Side-chain edits in a minibinder against a flavodoxin-like protein

The site on this target, a flavodoxin-like domain-containing protein from Lactobacillaceae, poses a mixed chemical problem. Positively charged arginines lie beside aromatic and other nonpolar side chains and a glycine-containing loop with accessible backbone. A binder has to cover the greasy surface while accommodating the charged and polar groups around it.

Target sequence: MNKQVVYFSNSGNNKRLAQRIADYNGLSAIPIIPTNTYPSNYHELTSRARQERFHHIDVQIHPVKLAKNTDTLILVSPIWYADLPRPVITFLKQLQRPYQRIIFVSDKFMLGFGFCRRTLRKYVPSSTNIEMIAATSNDFSTIISILKNS

Starting binder, 88 residues: MIEITEEQRERVEEFLSIFREELIEFAKELGAGGFKPDELLGEALKLAKSGKFETEFQEALYSNYFTAREFVKDVKGLSEEESEKYLE

Backbone model:
Amino acid sequence: MNKQVVYFSNSGNNKRLAQRIADYNGLSAIPIIPTNTYPSNYHELTSRARQERFHHIDVQIHPVKLAKNTDTLILVSPIWYADLPRPVITFLKQLQRPYQRIIFVSDKFMLGFGFCRRTLRKYVPSSTNIEMIAATSNDFSTIISILKNS
Amino acid sequence: MIEITEEQRERVEEFLSIFREELIEFAKELGAGGFKPDELLGEALKLAKSGKFETEFQEALYSNYFTAREFVKDVKGLSEEESEKYLE
């Protein structure tokens, strides 16, 4: 079973989580990088994220190179305004082939995943199995569990 | 009584209107109709107090309520209790 770890993170929490998952598997964590960098200031960040969410703005990203023989995509991201950040949606729109399985992992404080499963279903084939997991970078038992069940 | 500026109020109301529209659309997609728009907040409060939800719609409903509450807290530094009263 070939796996890839792809992540989006602005504050670093989900970057650390993605790096832990990738390191345990001997993999690299591949970033989704918007061409227009998000601000580090909290109020500027949340204002831009809100505008992108409400107006369904297409956010450009740098190309993400994925291996062709990967069965499982491990996608690590925050949840912004109850949905996937717009850069993550752009990444999903650019996928060139189906995966057997997508495991969405998020370092989050709220209960539940909002609209994230719905949004994933919009951009991946119905044949793709979608799993949703909440974890932090310190939750080693959950990180190991993801990998054993893949 | 909660004191917020007119600009803050307009921002919160716009935000809530968009989320209600999306929740209603999602309910139709799932065949889980029967919620009136003005009942969504009350249902979200029940889910928040129980800490339990069984369906994908309830999950979205709770997450959107939580997001709205956190947004109201951030707009003017309202406490969690004040933000909940504002959303009622």
């Amino acid at each position: 079973m070939n796996k890839q770890v792809v992540y989006f993170s602005n504050s670093g929490n989900n970057k650390r989580l993605a790096q832990r998952i990738a390191d345990y598997n001997g993999l690299s964590a591949i970033p989704i990088i918007p061409t227009n960098t998000y601000p580090s200031n909290y109020h500027e960040l949340t204002s831009r994220a809100r505008q992108e969410r409400f107006h369904h703005i297409d956010v450009q990203i740098h190309p993400v190179k994925l291996a062709k023989n990967t069965d499982t995509l491990i996608l690590v991201s925050p949840i912004w305004y109850a949905d996937l950040p717009r850069p993550v949606i752009t990444f999903l729109k650019q996928l060139q082939r189906p995966y057997q399985r997508i495991i969405f992992v998020s370092d989050k404080f709220m209960l539940g995943f909002g609209f994230c499963r719905r949004t994933l279903r919009k951009y991946v084939p119905s044949s793709t199995n979608i799993e949703m997991i909440a974890a932090t970078s310190n939750d080693f038992s959950t990180i190991i569990s993801i990998l054993k069940n893949s | 009584m909660i004191e917020i500026t007119e600009e803050q109020r307009e921002r919160v109301e716009e935000f809530l209107s968009i989320f209600r529209e999306e929740l209603i659309e999602f309910a139709k997609e799932l065949g889980a109709g029967g919620f009136k728009p003005d009942e969504l907040l009350g249902e979200a409060l029940k889910l928040a107090k129980s800490g339990k939800f069984e369906t994908e719609f309830q999950e979205a409903l709770y997450s959107n309520y939580f997001t709205a509450r956190e947004f109201v807290k951030d707009v003017k530094g309202l406490s969690e209790e004040e933000s909940e009263k504002y959303l009622e």

All structures and changes in binding described here were computed, and none was measured. Each variant was made from the best design up to that point, called the reference, and compared with it. Edits always refer to binder residues.

Variant 1. Glu56Leu replaced a helix 3 glutamate that lay against target Arg117 and formed a salt bridge with target Arg121. The reference was predicted to remain the better binder by a wide margin. The variant could not be placed reliably on the target. Leucine offers nonpolar bulk but no charge, so loss of the salt bridge was the likely cause.

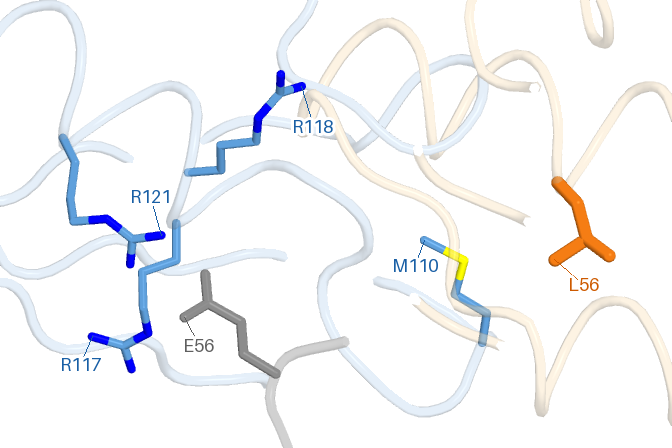
Glu56Leu overlaid on the reference pose near target Arg117, Arg118 and Arg121, with the old side chain gray, the new one orange and target residues blue. Only one of the repeated predictions is pictured each time, with dashes for its possible hydrogen bonds; the description keeps to bonds found in a majority of the models.

Variant 2. Ile18Val + Glu29Ser altered helix 1, where Ile18 rested on target Phe54 and Glu29 paired with target Arg118. With both in place, the modelled binder fell far short of the reference. No dependable binding geometry emerged. Valine shortens a nonpolar contact and serine removes a charge, and either could have been responsible.

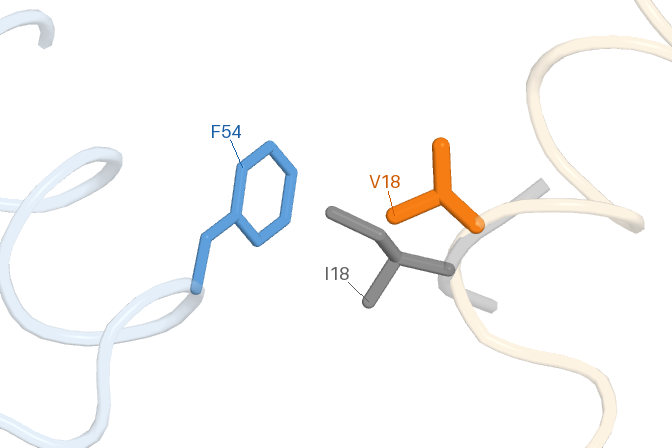
Ile18Val overlaid on the reference pose beside target Phe54.

Variant 3. Gly51Tyr changed a loop glycine that only grazed target Leu111. Following the edit, the predicted complex was much less stable. Its arrangement was uncertain. The large ring may have crowded the interface, or the binder loop may depend on backbone angles that glycine adopts most easily.

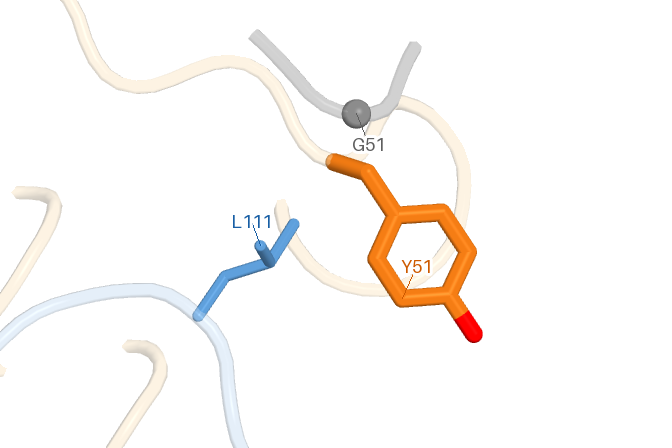
Gly51Tyr and target Leu111.

Variant 4. Glu59Val replaced a helix 3 residue that lay along target Gly112 and Phe113 and hydrogen-bonded to the Phe113 backbone. The reference was expected to bind far better than this variant, for which no trustworthy pose was found. The short, nonpolar side chain of valine cannot accept a hydrogen bond, which probably cost the binder an anchor on the target loop.

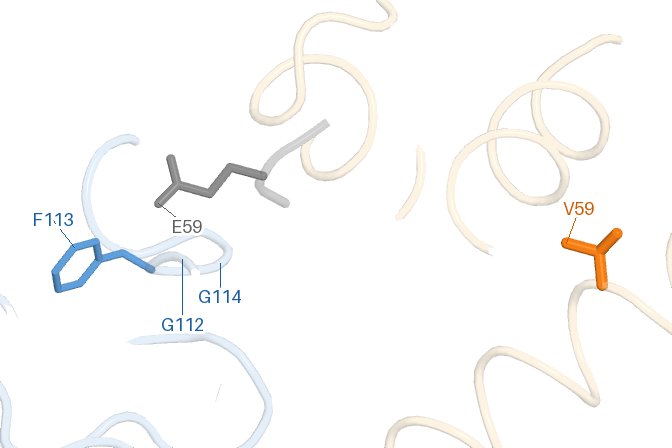
Glu59Val overlaid on the reference pose, with target Gly112, Phe113 and Gly114.

Variant 5. Phe66Asp + Thr67Val changed neighbors in helix 3 that contacted target Met110 and Tyr81, respectively. With this pair, the binder was predicted to underperform the reference severely. Its position on the target was unresolved. A carboxylate facing nonpolar surface was a plausible liability, although this variant alone could not separate the edits.

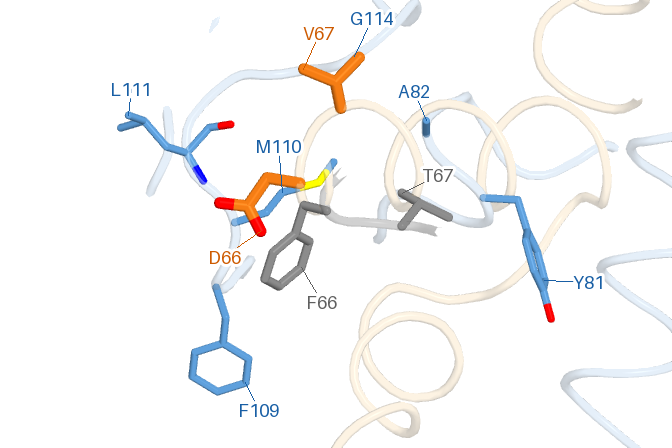
Phe66Asp + Thr67Val overlaid on the reference pose, with target Tyr81, Ala82, Met110 and Leu111.

Variant 6. Glu22Met replaced a helix 1 glutamate that formed a salt bridge with target Arg53 and leaned on target Phe115. After the edit, the computed stability of the complex dropped sharply. No reliable pose remained. Methionine could in principle still cover the aromatic ring, which suggested that the charge was the important feature.

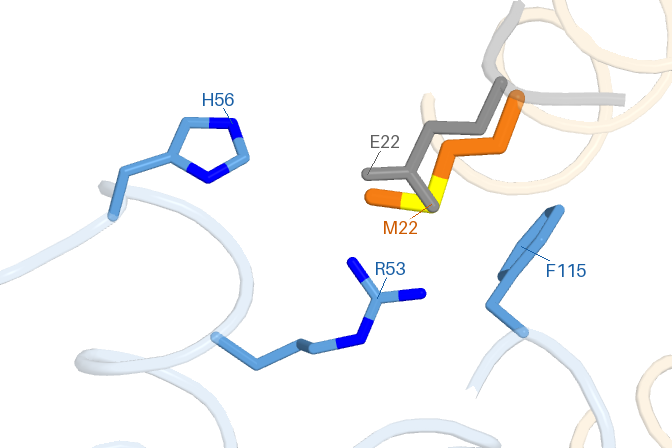
Glu22Met overlaid on the reference pose, with target Arg53, His56 and Phe115.

Variant 7. Thr67Gln lengthened the helix 3 side chain that sat against target Tyr81. The variant was predicted to roughly match the reference as a binder. Gln67 kept the Tyr81 contact and also reached target Ala82. The position evidently had room, but the cost of partly burying a polar amide may have offset the extra packing. The edit was not kept.

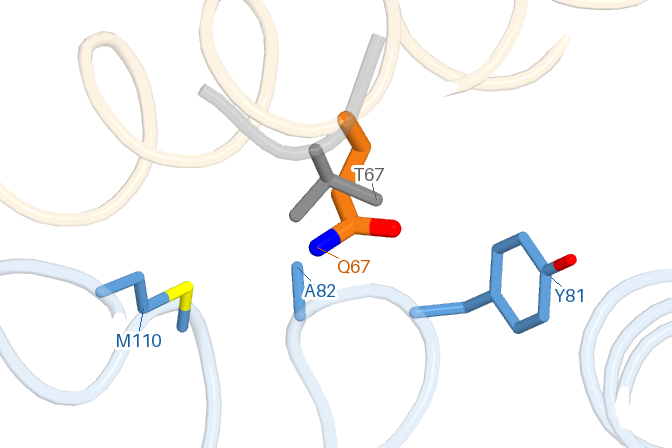
Thr67Gln with target Tyr81, Ala82 and Met110.

Variant 8. Glu56Asp shortened the helix 3 side chain that contacted target Arg117 and paired with target Arg121. With aspartate in place, the modelled binder performed far below the reference. It had no well-defined placement. Because the charge was retained, the result suggested that the position also needed the reach of glutamate, which is one methylene group longer.

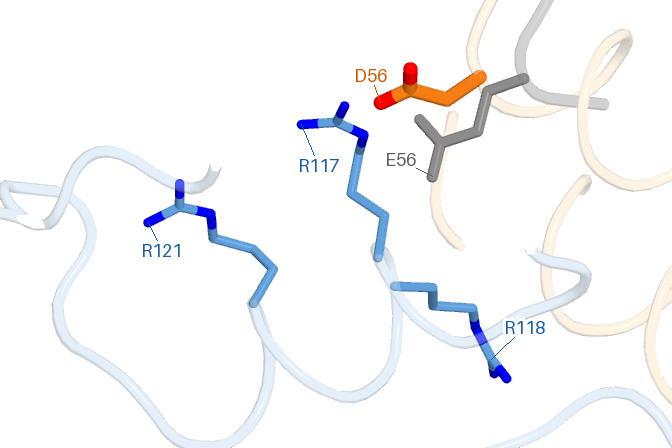
Glu56Asp with target Arg117, Arg118 and Arg121.

Variant 9. Phe19Ala + Glu84Leu removed a helix 1 ring that touched target Phe54 and Tyr81, and changed a helix 4 residue with no consistent target contact. The resulting complex was computed to be about as stable as the reference complex. Neither new residue engaged the target steadily. Phe19 therefore seemed dispensable, unless Leu84 compensated indirectly. Neither edit was retained.

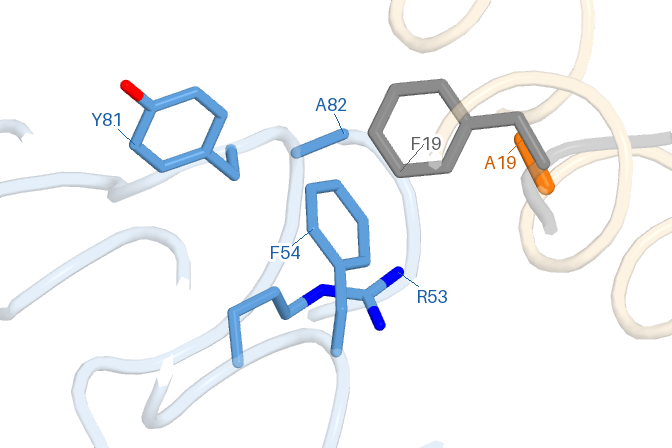
Phe19Ala with target Arg53, Phe54, Tyr81 and Ala82.

Variant 10. Glu70Leu + Lys76Leu replaced two charged helix 3 residues, neither in steady contact with the target. The variant was predicted to outperform the reference. Leu70 just brushed target Tyr42, and Leu76 still made no lasting contact. So little contact did not explain the gain, and neither edit could be credited alone, though leucine may have helped by favoring the helix. Both were carried forward in the new reference.

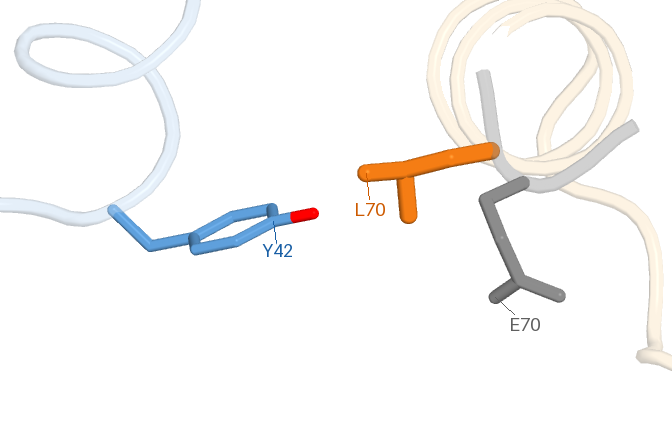
Glu70Leu and target Tyr42.

Variant 11. Glu29Phe + Phe66Trp replaced the helix 1 partner of target Arg118 and enlarged a helix 3 ring that now only skimmed target Met110. With these edits, predicted binding was far weaker than that of the reference. The variant could not be positioned with confidence. The lost salt bridge, the bulk of tryptophan or both may have been to blame.

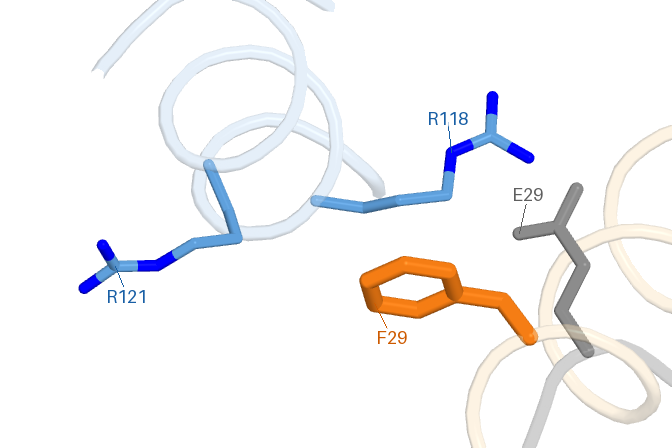
Glu29Phe with target Arg118 and Arg121.

Variant 12. Glu59Met + Asn64His changed two helix 3 residues. Glu59 lay along target Gly112 and Phe113 and bonded to the Phe113 backbone, while Asn64 lightly touched target Ala82 and Phe115. Following the edits, the modelled complex was far less stable. Neither new residue held a target contact. Binder Phe53 also left target Gly112, binder Glu56 lost its bridge to target Arg121, and binder Arg11 moved away from the like-charged target Arg50. As with valine, losing the hydrogen bond at position 59 may have loosened the interface, although His64 could have contributed.

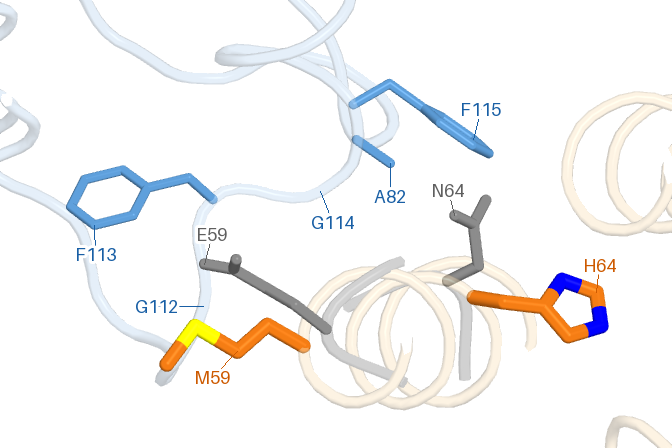
Glu59Met + Asn64His with target Ala82, Gly112, Phe113 and Phe115.

Variant 13. Glu22Lys + Tyr62Phe reversed the charge of a helix 1 residue that paired with target Arg53 and touched target Phe54 and Phe115, and removed the hydroxyl from a helix 3 ring on target Leu111. The reference was predicted to be much the better binder. The variant yielded no credible pose. Repulsion between Lys22 and target Arg53 would fit the result with Glu22Met, but the effect of Tyr62Phe was not isolated.

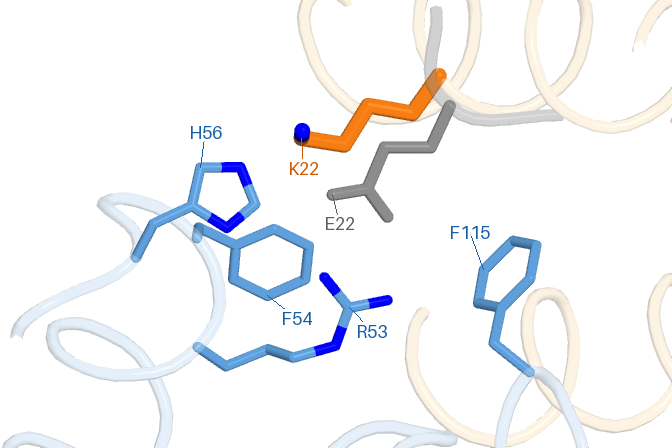
Glu22Lys overlaid on the reference pose, with target Arg53, Phe54 and Phe115.

Variant 14. Thr67Val, now on its own, exchanged a hydroxyl for a methyl group in the helix 3 residue facing target Tyr81. With valine in place, the binder was predicted to outbind the reference by a large margin. Val67 packed against both Tyr81 and target Ala82. Binder Phe66 gained contact with target Leu111 as binder Phe53 lost it, and binder Asp74 formed a salt bridge with target Arg50.

Glutamine had also reached Ala82 without benefit, so the gain probably came from a compact, fully nonpolar side chain that let the helix settle. The result also implicated Phe66Asp in variant 5, although that variant lacked the two added leucines. Thr67Val was carried forward in the new reference.

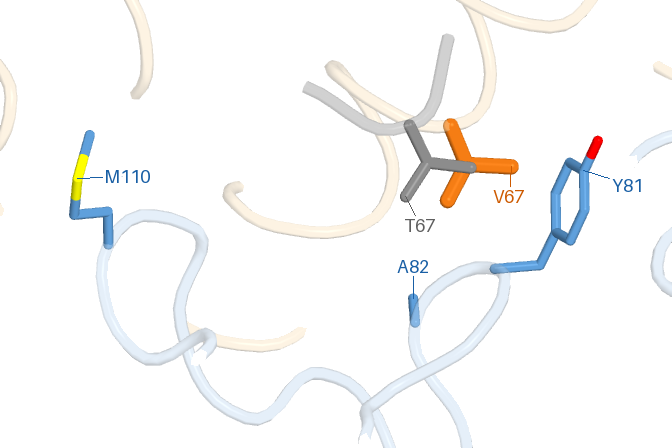
Thr67Val with target Tyr81, Ala82 and Met110.

Variant 15. Glu56Phe put an aromatic ring in place of the helix 3 glutamate that contacted target Arg117 and bridged to target Arg121. After this edit, the predicted complex was much less stable. No reliable geometry was obtained. Aromatic rings can stack with arginine, but here that apparently could not replace a well-placed carboxylate.

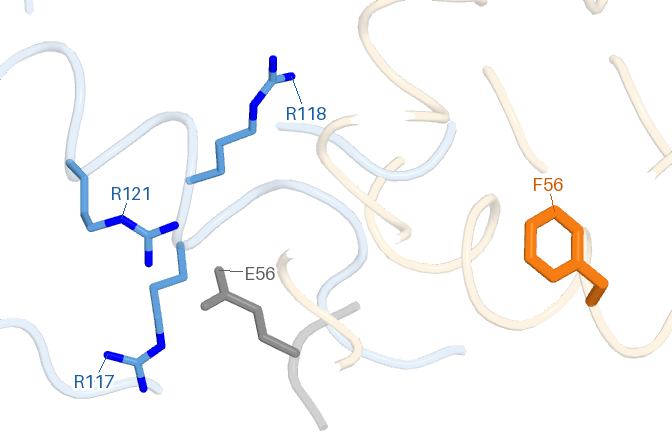
Glu56Phe overlaid on the reference pose, with target Arg117, Arg118 and Arg121.

Variant 16. Phe15Leu replaced a helix 1 ring that rested on target Phe54. The reference was expected to remain the better binder, by a clear but not large margin. Leu15 made no steady target contact, while binder Phe71 gained one with target Tyr81. Leucine probably lacked the reach and flat face needed to engage the target ring.

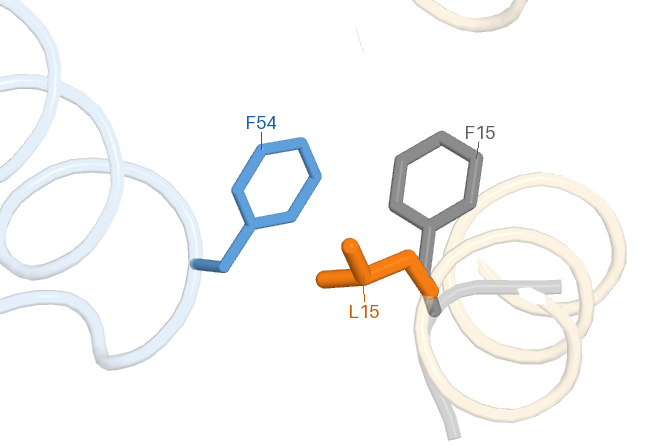
Phe15Leu and target Phe54.

Variant 17. Glu29Tyr + Phe71His replaced the helix 1 partner of target Arg118 and a helix 3 ring lying against target Arg50. With both in place, the modelled binder greatly underperformed the reference. Its pose was undetermined. Removal of the salt bridge was again a candidate cause, as was the smaller, more polar ring of histidine.

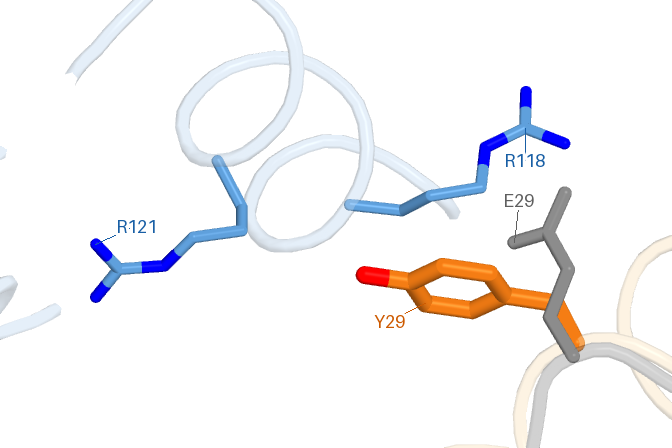
Glu29Tyr with target Arg118 and Arg121.

The best design overall was variant 14, which carried Thr67Val + Glu70Leu + Lys76Leu. It was predicted to bind far better than the starting design, and its interface was modelled with confidence. In that model, Leu70 joined Val67 against target Tyr81.

Final binder: MIEITEEQRERVEEFLSIFREELIEFAKELGAGGFKPDELLGEALKLAKSGKFETEFQEALYSNYFVARLFVKDVLGLSEEESEKYLE

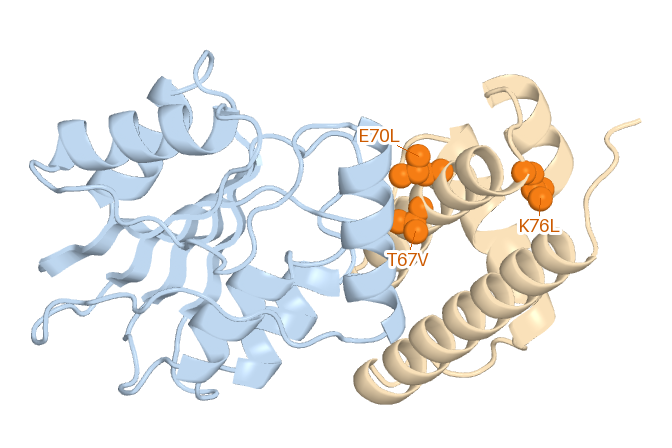
The whole final complex, with the target pale blue, the binder pale orange and the side chains that differ from the start as orange spheres.

For this target, the predictions favored glutamates at binder position 22, facing target Arg53, at 56, facing target Arg121, and at 59, bonded to the backbone of target Phe113. Glu29, opposite target Arg118, also seemed worth keeping, although it was only ever replaced alongside another edit. Binder Ser63, bonded to the backbone of target Leu111 and Gly114, and binder Asp74, paired with target Arg50, added polar contacts but were never varied.

On the nonpolar surface, the predictions favored a compact hydrophobic residue at binder position 67, against target Tyr81 and Ala82, and an aromatic ring at 15, against target Phe54. Leucines at 70 and 76 were favored as a pair, and binder Phe19 appeared to matter little. The changes to avoid, on the computed evidence, were removing the charge of the anchoring glutamates, shortening Glu56, replacing loop Gly51 with a bulky residue and, probably, putting a charge at position 66 beside target Met110 and Leu111.